Target, the protein component of bacterial ribonuclease P: MGLSPAKERFCFPKRLVIKKSREFNLVFRQGKRFGGCGFSLVFLENGYGFSRIGISVNRRIKGAVRRNRIKRIIRESFRLNRKIYPQCADLVFVVWPDFDLRSPAEITAAVAKINGFDPAEK

Starting design, an 83-residue minibinder: SIFKKIRTLKFILNLMKAKQQQENVKKLAKLLKEFESVLKRFKRAIKEGKVKDEYTQRMLRFFTSEFYFFENYLDHAEAELAQ

Predicted complex (target, then binder):
Amino acid sequence: MGLSPAKERFCFPKRLVIKKSREFNLVFRQGKRFGGCGFSLVFLENGYGFSRIGISVNRRIKGAVRRNRIKRIIRESFRLNRKIYPQCADLVFVVWPDFDLRSPAEITAAVAKINGFDPAEK
Amino acid sequence: SIFKKIRTLKFILNLMKAKQQQENVKKLAKLLKEFESVLKRFKRAIKEGKVKDEYTQRMLRFFTSEFYFFENYLDHAEAELAQ
């Protein structure tokens, strides 16, 4: 992938973010689960030309500012580091109460460590 | 046991794979409350007994992972039924 961050922003339409409960539910019910530190990642192949990302923040994580920050850093990791994420899949981050990652770089590193998680054939 | 509760939760999840039903979402919610109660007792017993062996700690992490997976799913399942 040769896209710059600015070009990726223009090529990253809002439909790449999963927001509807029905879409989350499909991934939870049918997706493959991978464990992380303070989160799980659930992956369901979708047959599209793009991956989509959804972020499920556990109800026990309180505060709109904190919840929105978690969503923001995860989306930024995905936007800037598409190579390490599965291609053509719906991806849901299942964020646990003990989640303590603070930056997109930390998210990227944690995802890169997930065993059996092959982001795509290059 | 906790394994039995996880097995039942997975069974309910599979039933909902074909179609989501309010009755199954209610069963999920009830089982999750029971799971939480048992998990809290398990955590307390580990702490008070000062159990630190690798196997028990891995089981605690696994049970905790399963609990949060279903708790997060419950939020989305309930939201879908409300609309």
């Amino acid at each position: 992938m040769g896209l710059s961050p600015a070009k990726e922003r223009f090529c990253f339409p809002k439909r790449l973010v999963i927001k509807k409960s029905r879409e989350f539910n499909l991934v939870f019910r049918q997706g493959k689960r991978f464990g992380g530190c303070g989160f799980s990642l659930v992956f369901l192949e979708n047959g599209y030309g793009f991956s989509r990302i959804g972020i499920s923040v556990n109800r026990r994580i309180k505060g709109a500012v904190r919840r929105n920050r978690i969503k923001r850093i995860i989306r930024e990791s995905f936007r800037l580091n598409r190579k390490i994420y599965p291609q053509c899949a719906d991806l849901v981050f299942v964020v646990w109460p003990d989640f303590d990652l603070r930056s997109p770089a930390e998210i990227t590193a944690a995802v890169a460590k997930i065993n059996g998680f092959d982001p795509a054939e290059k | 046991s906790i394994f039995k509760k996880i097995r039942t939760l997975k069974f309910i999840l599979n039933l909902m794979k074909a179609k989501q039903q309010q009755e199954n979402v209610k069963k999920l919610a009830k089982l999750l409350k029971e799971f939480e109660s048992v998990l809290k007792r398990f955590k307390r017993a580990i702490k008070e007994g000062k159990v630190k062996d690798e196997y028990t700690q891995r089981m605690l992490r696994f049970f905790t992972s399963e609990f949060y997976f279903f708790e997060n799913y419950l939020d989305h399942a309930e939201a879908e039924l409300a609309q």

The site comprised a target helix bearing Phe24, Asn25, Phe28 and Arg29, strands bearing Arg33, Ser40, Val42, Ser56 and Val94, and loops presenting Asn58, Arg59, Arg60, Trp96 and Pro97. It offered hydrophobic surface alongside positively charged arginines.

The binder engaged mainly through its third helix. Its Tyr68, Phe69, Asn72, Tyr73 and His76 lay against the target's aromatic and aliphatic side chains, while its Glu66, Glu71 and Asp75, along with Glu36 of the second helix, formed salt bridges to the arginines. All structures and binding changes here were computed predictions, not measurements.

## Round 1: positions 17 and 72

Lys17→Asn/Asn72→Tyr was predicted to be a major setback for the starting design. In the third helix, Asn72 had hydrogen-bonded to target Ser56 and Asn58 and rested on Phe28 and Val94. Tyrosine lay against target Phe24, Phe28 and Ser56 without those bonds, and the binder shifted. In the first helix, Asn17 gave up the lysine's contact with target Gln30. The ring may have been too bulky for its place, though the mutations were not tested separately.

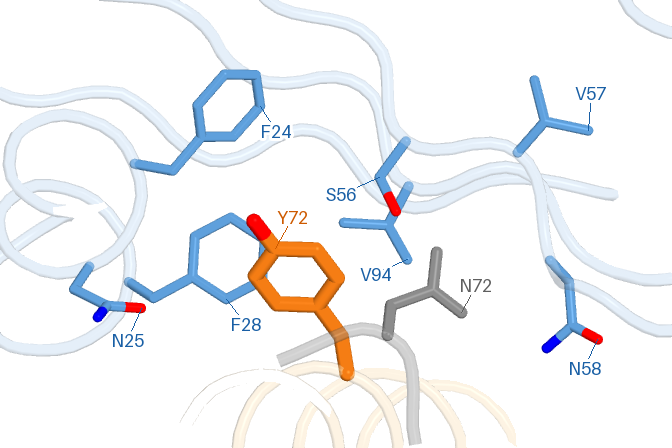
Asn72→Tyr, with the old side chain in gray, the new one in orange, and target residues including Phe28, Ser56 and Asn58 in blue. In every panel, a dashed line is a polar contact in that particular model; some don't hold up in repeat predictions, and the text doesn't count them.

## Round 2: positions 71 and 79

Relative to the starting design, Glu71→Asp/Ala79→Glu left the modelled association about the same and was not kept. The shorter Asp71 retained the hydrogen bond to target Asn58 and the salt bridge to Arg60. It also paired with target Arg59, which lost its bridge to binder Asp75. Glu79, in the binder's tail, added a hydrogen bond to target Ser21. Either acid seemed to suit position 71.

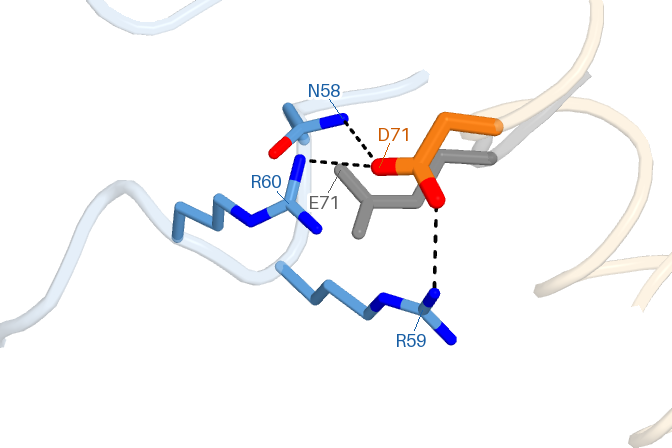
Glu71→Asp beside target Asn58, Arg59 and Arg60.

## Round 3: positions 69 and 80

Once Phe69→Ile/Glu80→Pro was introduced, the predicted interaction strengthened, and this variant became the current lead. The smaller, branched Ile69 stayed against target Arg33 and Val42 but traded Phe28 for Ser40. In the tail, Pro80 gave up the glutamate's contacts with target Arg22 and Asn25.

The binder also repositioned, bringing its Gln20, Gln21 and Glu23, around the end of the first helix, onto target Arg29. Isoleucine may have fitted the strands better, although proline could have contributed by restricting the tail.

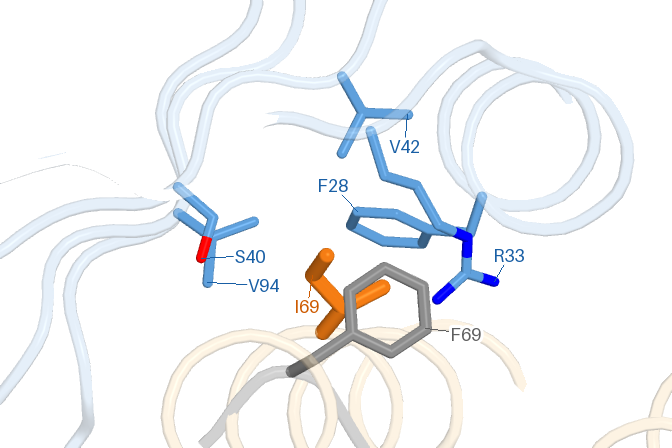
Phe69→Ile among target Phe28, Arg33, Ser40 and Val42.

## Round 4: position 72

With Asn72→Glu, the binder was expected to bind more strongly, and the mutation joined the current lead. Glutamate preserved the contacts with target Phe28 and Val94 and the hydrogen bond to Ser56, while adding packing against Ser56 and a hydrogen bond to Asn58. Binder Ile69 also reached target Phe28. Glutamate generally suits a helix better than asparagine does, so the gain could have come from the helix itself or from the new contacts.

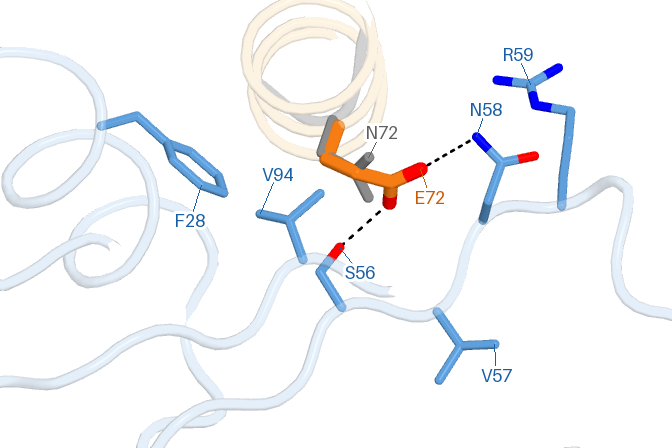
Asn72→Glu with target Phe28, Ser56, Asn58 and Val94.

## Round 5: positions 61 and 68

According to the prediction, the Arg61→Lys/Tyr68→Phe variant bound much like the current lead, which stayed in place. Both were conservative changes in the third helix. Lys61 settled against target Gly36, and Phe68 covered target Asn58, Trp96 and Pro97 just as tyrosine had. This suggested that the ring did the work at position 68 and the hydroxyl was dispensable.

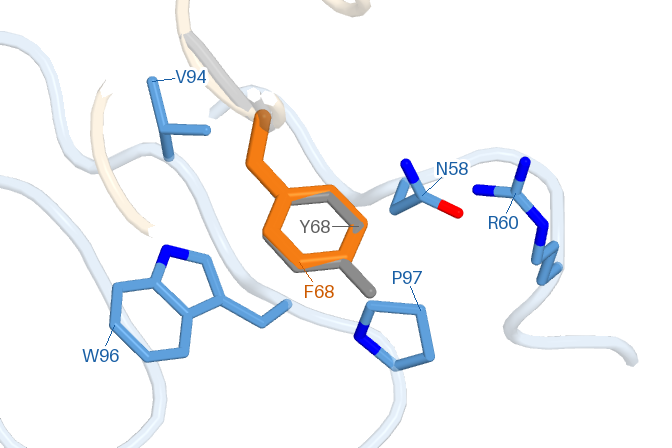
Tyr68→Phe near target Asn58, Trp96 and Pro97.

## Round 6: position 81

Leu81→Glu was likely a wash for predicted binding and was set aside. Leucine, in the binder's tail, had made no consistent contact, whereas glutamate leaned on target Ser21 and hydrogen-bonded to its backbone. An exposed bond from a loop may gain little over the bonds to water that it replaces.

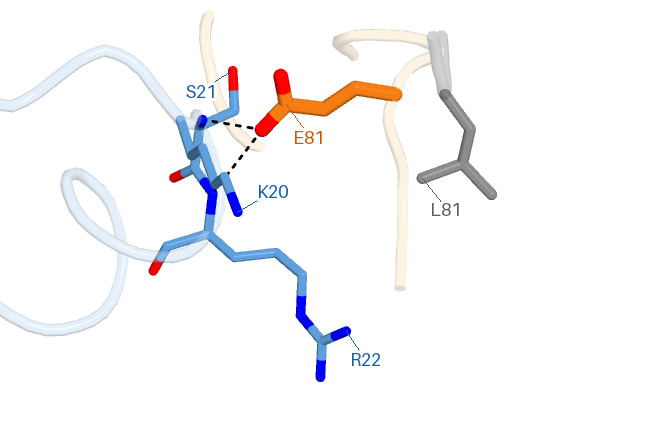
Leu81→Glu beside target Lys20, Ser21 and Arg22.

## Round 7: position 70

Relative to the current lead, Phe70→Tyr did not appreciably alter the computed association and was not adopted. Either ring lay against target Arg33 from the third helix. The added hydroxyl found no partner on the target, which probably explained the indifference.

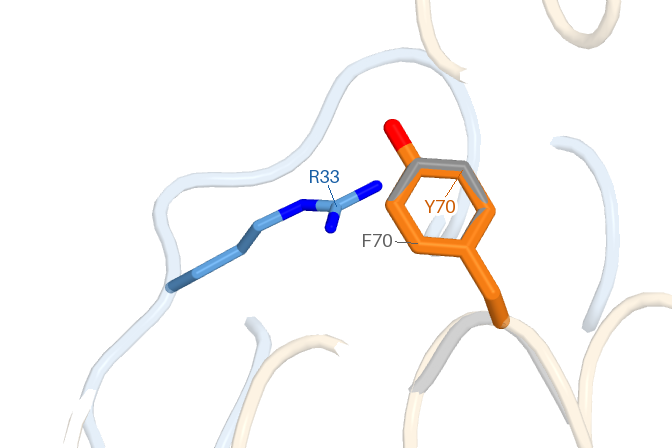
Phe70→Tyr next to target Arg33.

## Round 8: positions 36 and 71

Once Glu36→Tyr/Glu71→Lys was introduced, the modelled interaction weakened sharply, and the pair was dropped. Both glutamates had formed salt bridges with target Arg60. Tyr36 still touched and hydrogen-bonded to that arginine, but Lys71 lost the bond to target Asn58 and put a positive charge near Arg59. Binder Gln20, Gln21 and Glu23 also lost contacts with target Arg29. Removing acids and adding a base beside an arginine-rich loop was the likely cause.

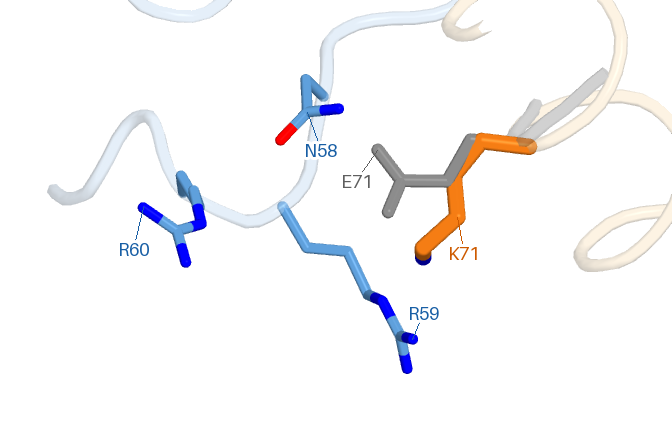
Glu71→Lys with target Asn58, Arg59 and Arg60.

## Round 9: position 72

Carrying Glu72→Ala, the binder was expected to bind about as strongly, and the current lead kept Glu72. Alanine still touched target Phe28 and Val94 but could not hydrogen-bond to Ser56 or Asn58, so those bonds appeared unnecessary. Alanine and glutamate both favor helices more than asparagine does, which made helix stability a more plausible reading of round 4 than the added hydrogen bond.

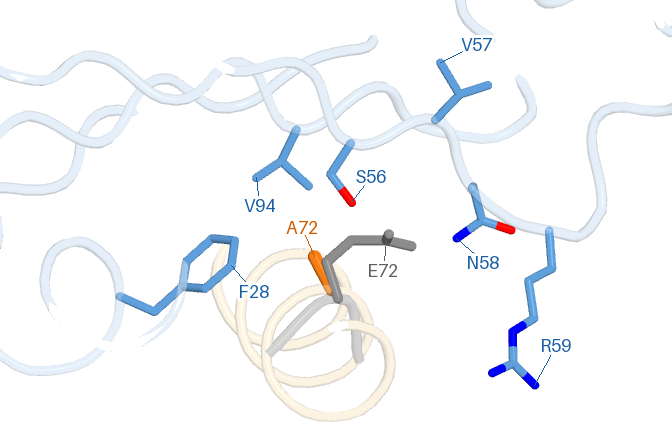
Glu72→Ala among target Phe28, Ser56, Asn58 and Val94.

## Round 10: positions 62 and 77

According to the prediction, the Phe62→Tyr/Ala77→Glu variant bound far worse than the current lead, and it was discarded. Neither third-helix position had been much involved before. Tyr62 now reached target Pro119 and Ala120, and Glu77 hydrogen-bonded to target Asn25, but binder Gln20, Gln21 and Glu23 lost contacts with target Arg29. The new interactions may have competed with the existing fit, though neither mutation could be singled out.

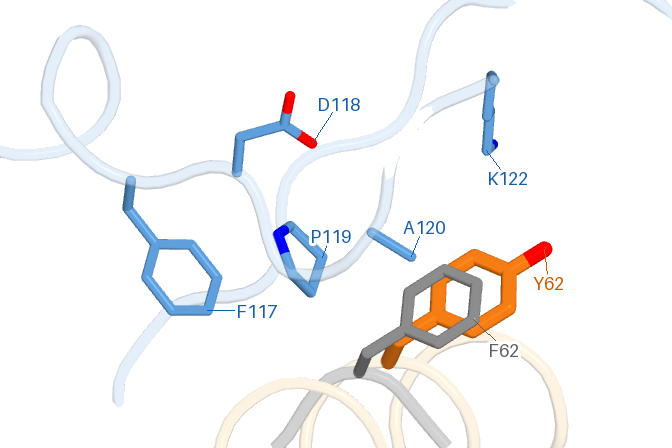
Phe62→Tyr near target Phe117, Pro119 and Ala120.

## Round 11: positions 20 and 69

Gln20→Met/Ile69→Phe was computed to be a large setback and was not kept. Met20 stayed against target Arg29 but lacked the glutamine's hydrogen bond to Arg33. Phe69 retained target Phe28, Arg33 and Val42 and lost Ser40. Nearby, binder Ser65 lost its bond to target Ser40, and binder Thr64 left target Trp96. Together with round 3, this pointed toward isoleucine fitting better at position 69, although a second mutation was present each time.

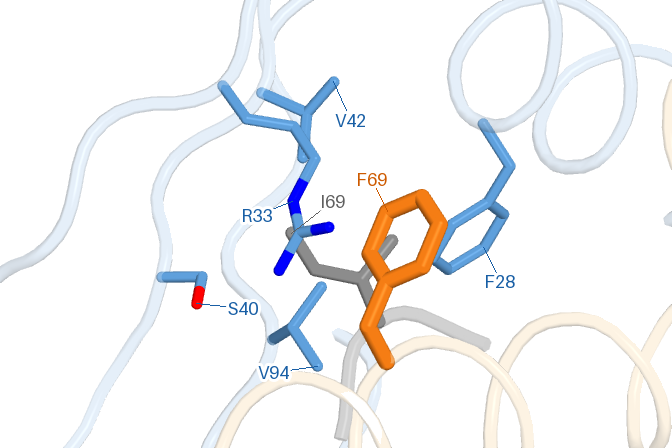
Ile69→Phe with target Phe28, Arg33, Ser40 and Val42.

## Round 12: position 81

Compared with the current lead, Leu81→Thr made little difference to the predicted association, so leucine stayed. Threonine only grazed target Ser21, where leucine had held no lasting contact. With hydrophobic, acidic and small polar residues all faring alike, this tail position appeared to contribute little.

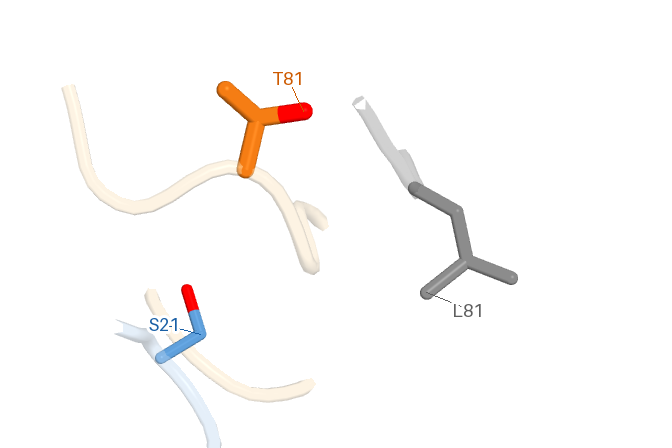
Leu81→Thr near target Ser21, with the earlier binder superimposed on the new pose.

## Round 13: positions 23 and 59

After Glu23→Ile/Met59→Ala was introduced, the modelled interaction persisted essentially unaltered, and the current lead stood. In the loop after the first helix, Ile23 gave up the glutamate's packing and salt bridge with target Arg29. Position 59, in the third helix, had no stable target contact with either side chain. The salt bridge seemed expendable, perhaps because it was exposed to water.

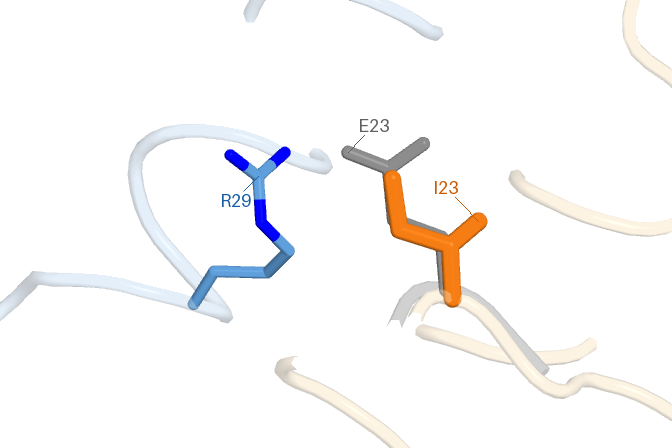
Glu23→Ile beside target Arg29.

## Round 14: position 76

With His76→Ser, the binder was expected to bind much less strongly, and histidine was retained. From late in the third helix, its ring had nestled against target Ser21, Phe24 and Phe28 and hydrogen-bonded to Ser56. Serine offered only a hydrogen bond to target Asn25, and binder Gln20, Gln21 and Glu23 lost contacts with target Arg29. This single change suggested that a small polar group could not replace a ring that both filled space and made a hydrogen bond.

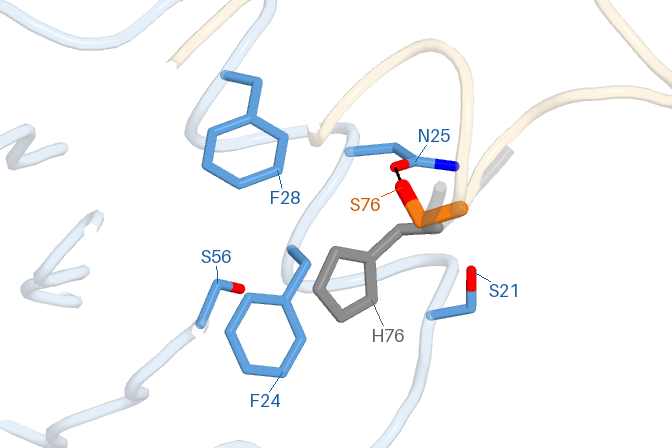
His76→Ser among target Ser21, Phe24, Asn25, Phe28 and Ser56.

## Round 15: position 71

The prediction had the Glu71→Arg variant binding far worse than the current lead, and it was dropped. Arginine forfeited the hydrogen bond to target Asn58 and the salt bridge to Arg60, and sat close to the like-charged Arg59. Binder Lys40 also ended up near target Arg60, and contacts with target Arg29 were again lost. A new salt bridge from binder Lys43 to target Asp98 did not compensate. Since aspartate had been tolerated and the lysine variant had fared badly, negative charge appeared to be what position 71 needed.

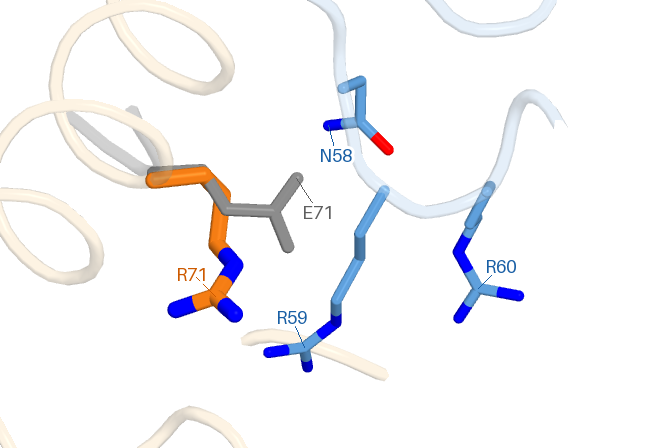
Glu71→Arg beside target Asn58, Arg59 and Arg60.

## Round 16: positions 64 and 72

Thr64→Ile/Glu72→Asn was a severe predicted setback and was not carried forward. Ile64 lay against target Trp96 as threonine had. Asn72 kept target Phe28, Val94 and the bond to Ser56 but lost the bond to Asn58, while binder Gln20, Gln21 and Glu23 lost contacts with target Arg29. Alanine had managed without the Asn58 bond, so asparagine's poorer fit to a helix was a likelier factor. Ile64 may also have contributed.

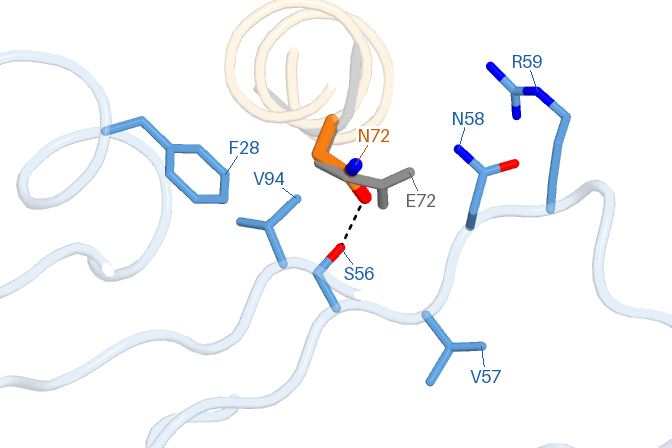
Glu72→Asn with target Phe28, Ser56, Asn58 and Val94.

## Round 17: position 23

Relative to the current lead, Glu23→Val left the computed association about where it was and was not adopted. Valine merely brushed target Arg29 and could not form the glutamate's salt bridge. Made alone, this mutation supported the inference from round 13 that the bridge added little.

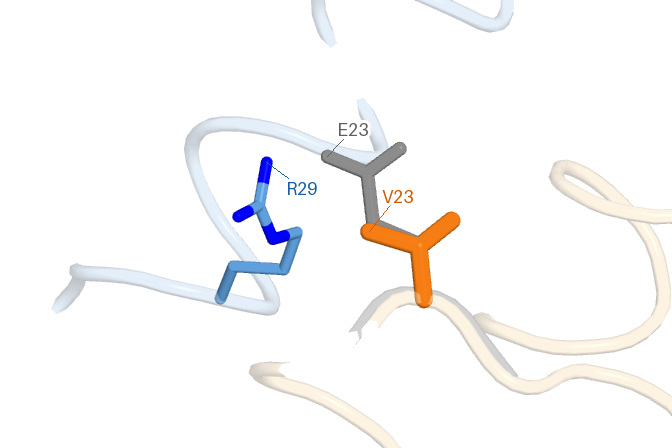
Glu23→Val next to target Arg29.

## The resulting design

The best design came from round 4 and carried Phe69→Ile/Asn72→Glu/Glu80→Pro. It was predicted to bind far better than the starting design, with a confidently modelled interface.

Final sequence: SIFKKIRTLKFILNLMKAKQQQENVKKLAKLLKEFESVLKRFKRAIKEGKVKDEYTQRMLRFFTSEFYIFEEYLDHAEAPLAQ

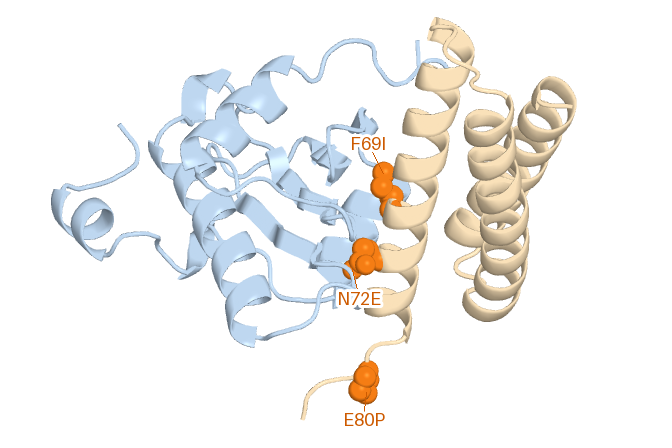
The whole final complex, with the target in pale blue, the binder in pale orange and the side chains that differ from the start as orange spheres.

## What the target wanted

The predictions favored a binder whose third helix carried the interface, combining packing with acids directed at the target's arginines. The clearest preferences were an acid at binder position 71, facing target Asn58, Arg59 and Arg60, and histidine at binder position 76, against target Phe24, Phe28 and Ser56. Binder position 72 did best with helix-friendly glutamate or alanine. Designs with isoleucine at 69 outperformed those with phenylalanine, though that change was never isolated, and either phenylalanine or tyrosine served at 68 and 70.

Binder Glu36, Glu66 and Asp75 paired with target Arg60, Arg33 and Arg59, respectively, and binder Tyr73 lay on the target helix, but none was tested alone. Contacts from the end of the binder's first helix to target Arg29 vanished in most of the large setbacks, so they may mark a well-seated binder, even though Glu23 itself was replaceable.

The predictions argued against a positive charge at binder position 71 and serine at 76, against asparagine at 72 and, less certainly, against bulky rings at 69 and 72. Extra hydrogen bonds from the tail brought no predicted benefit.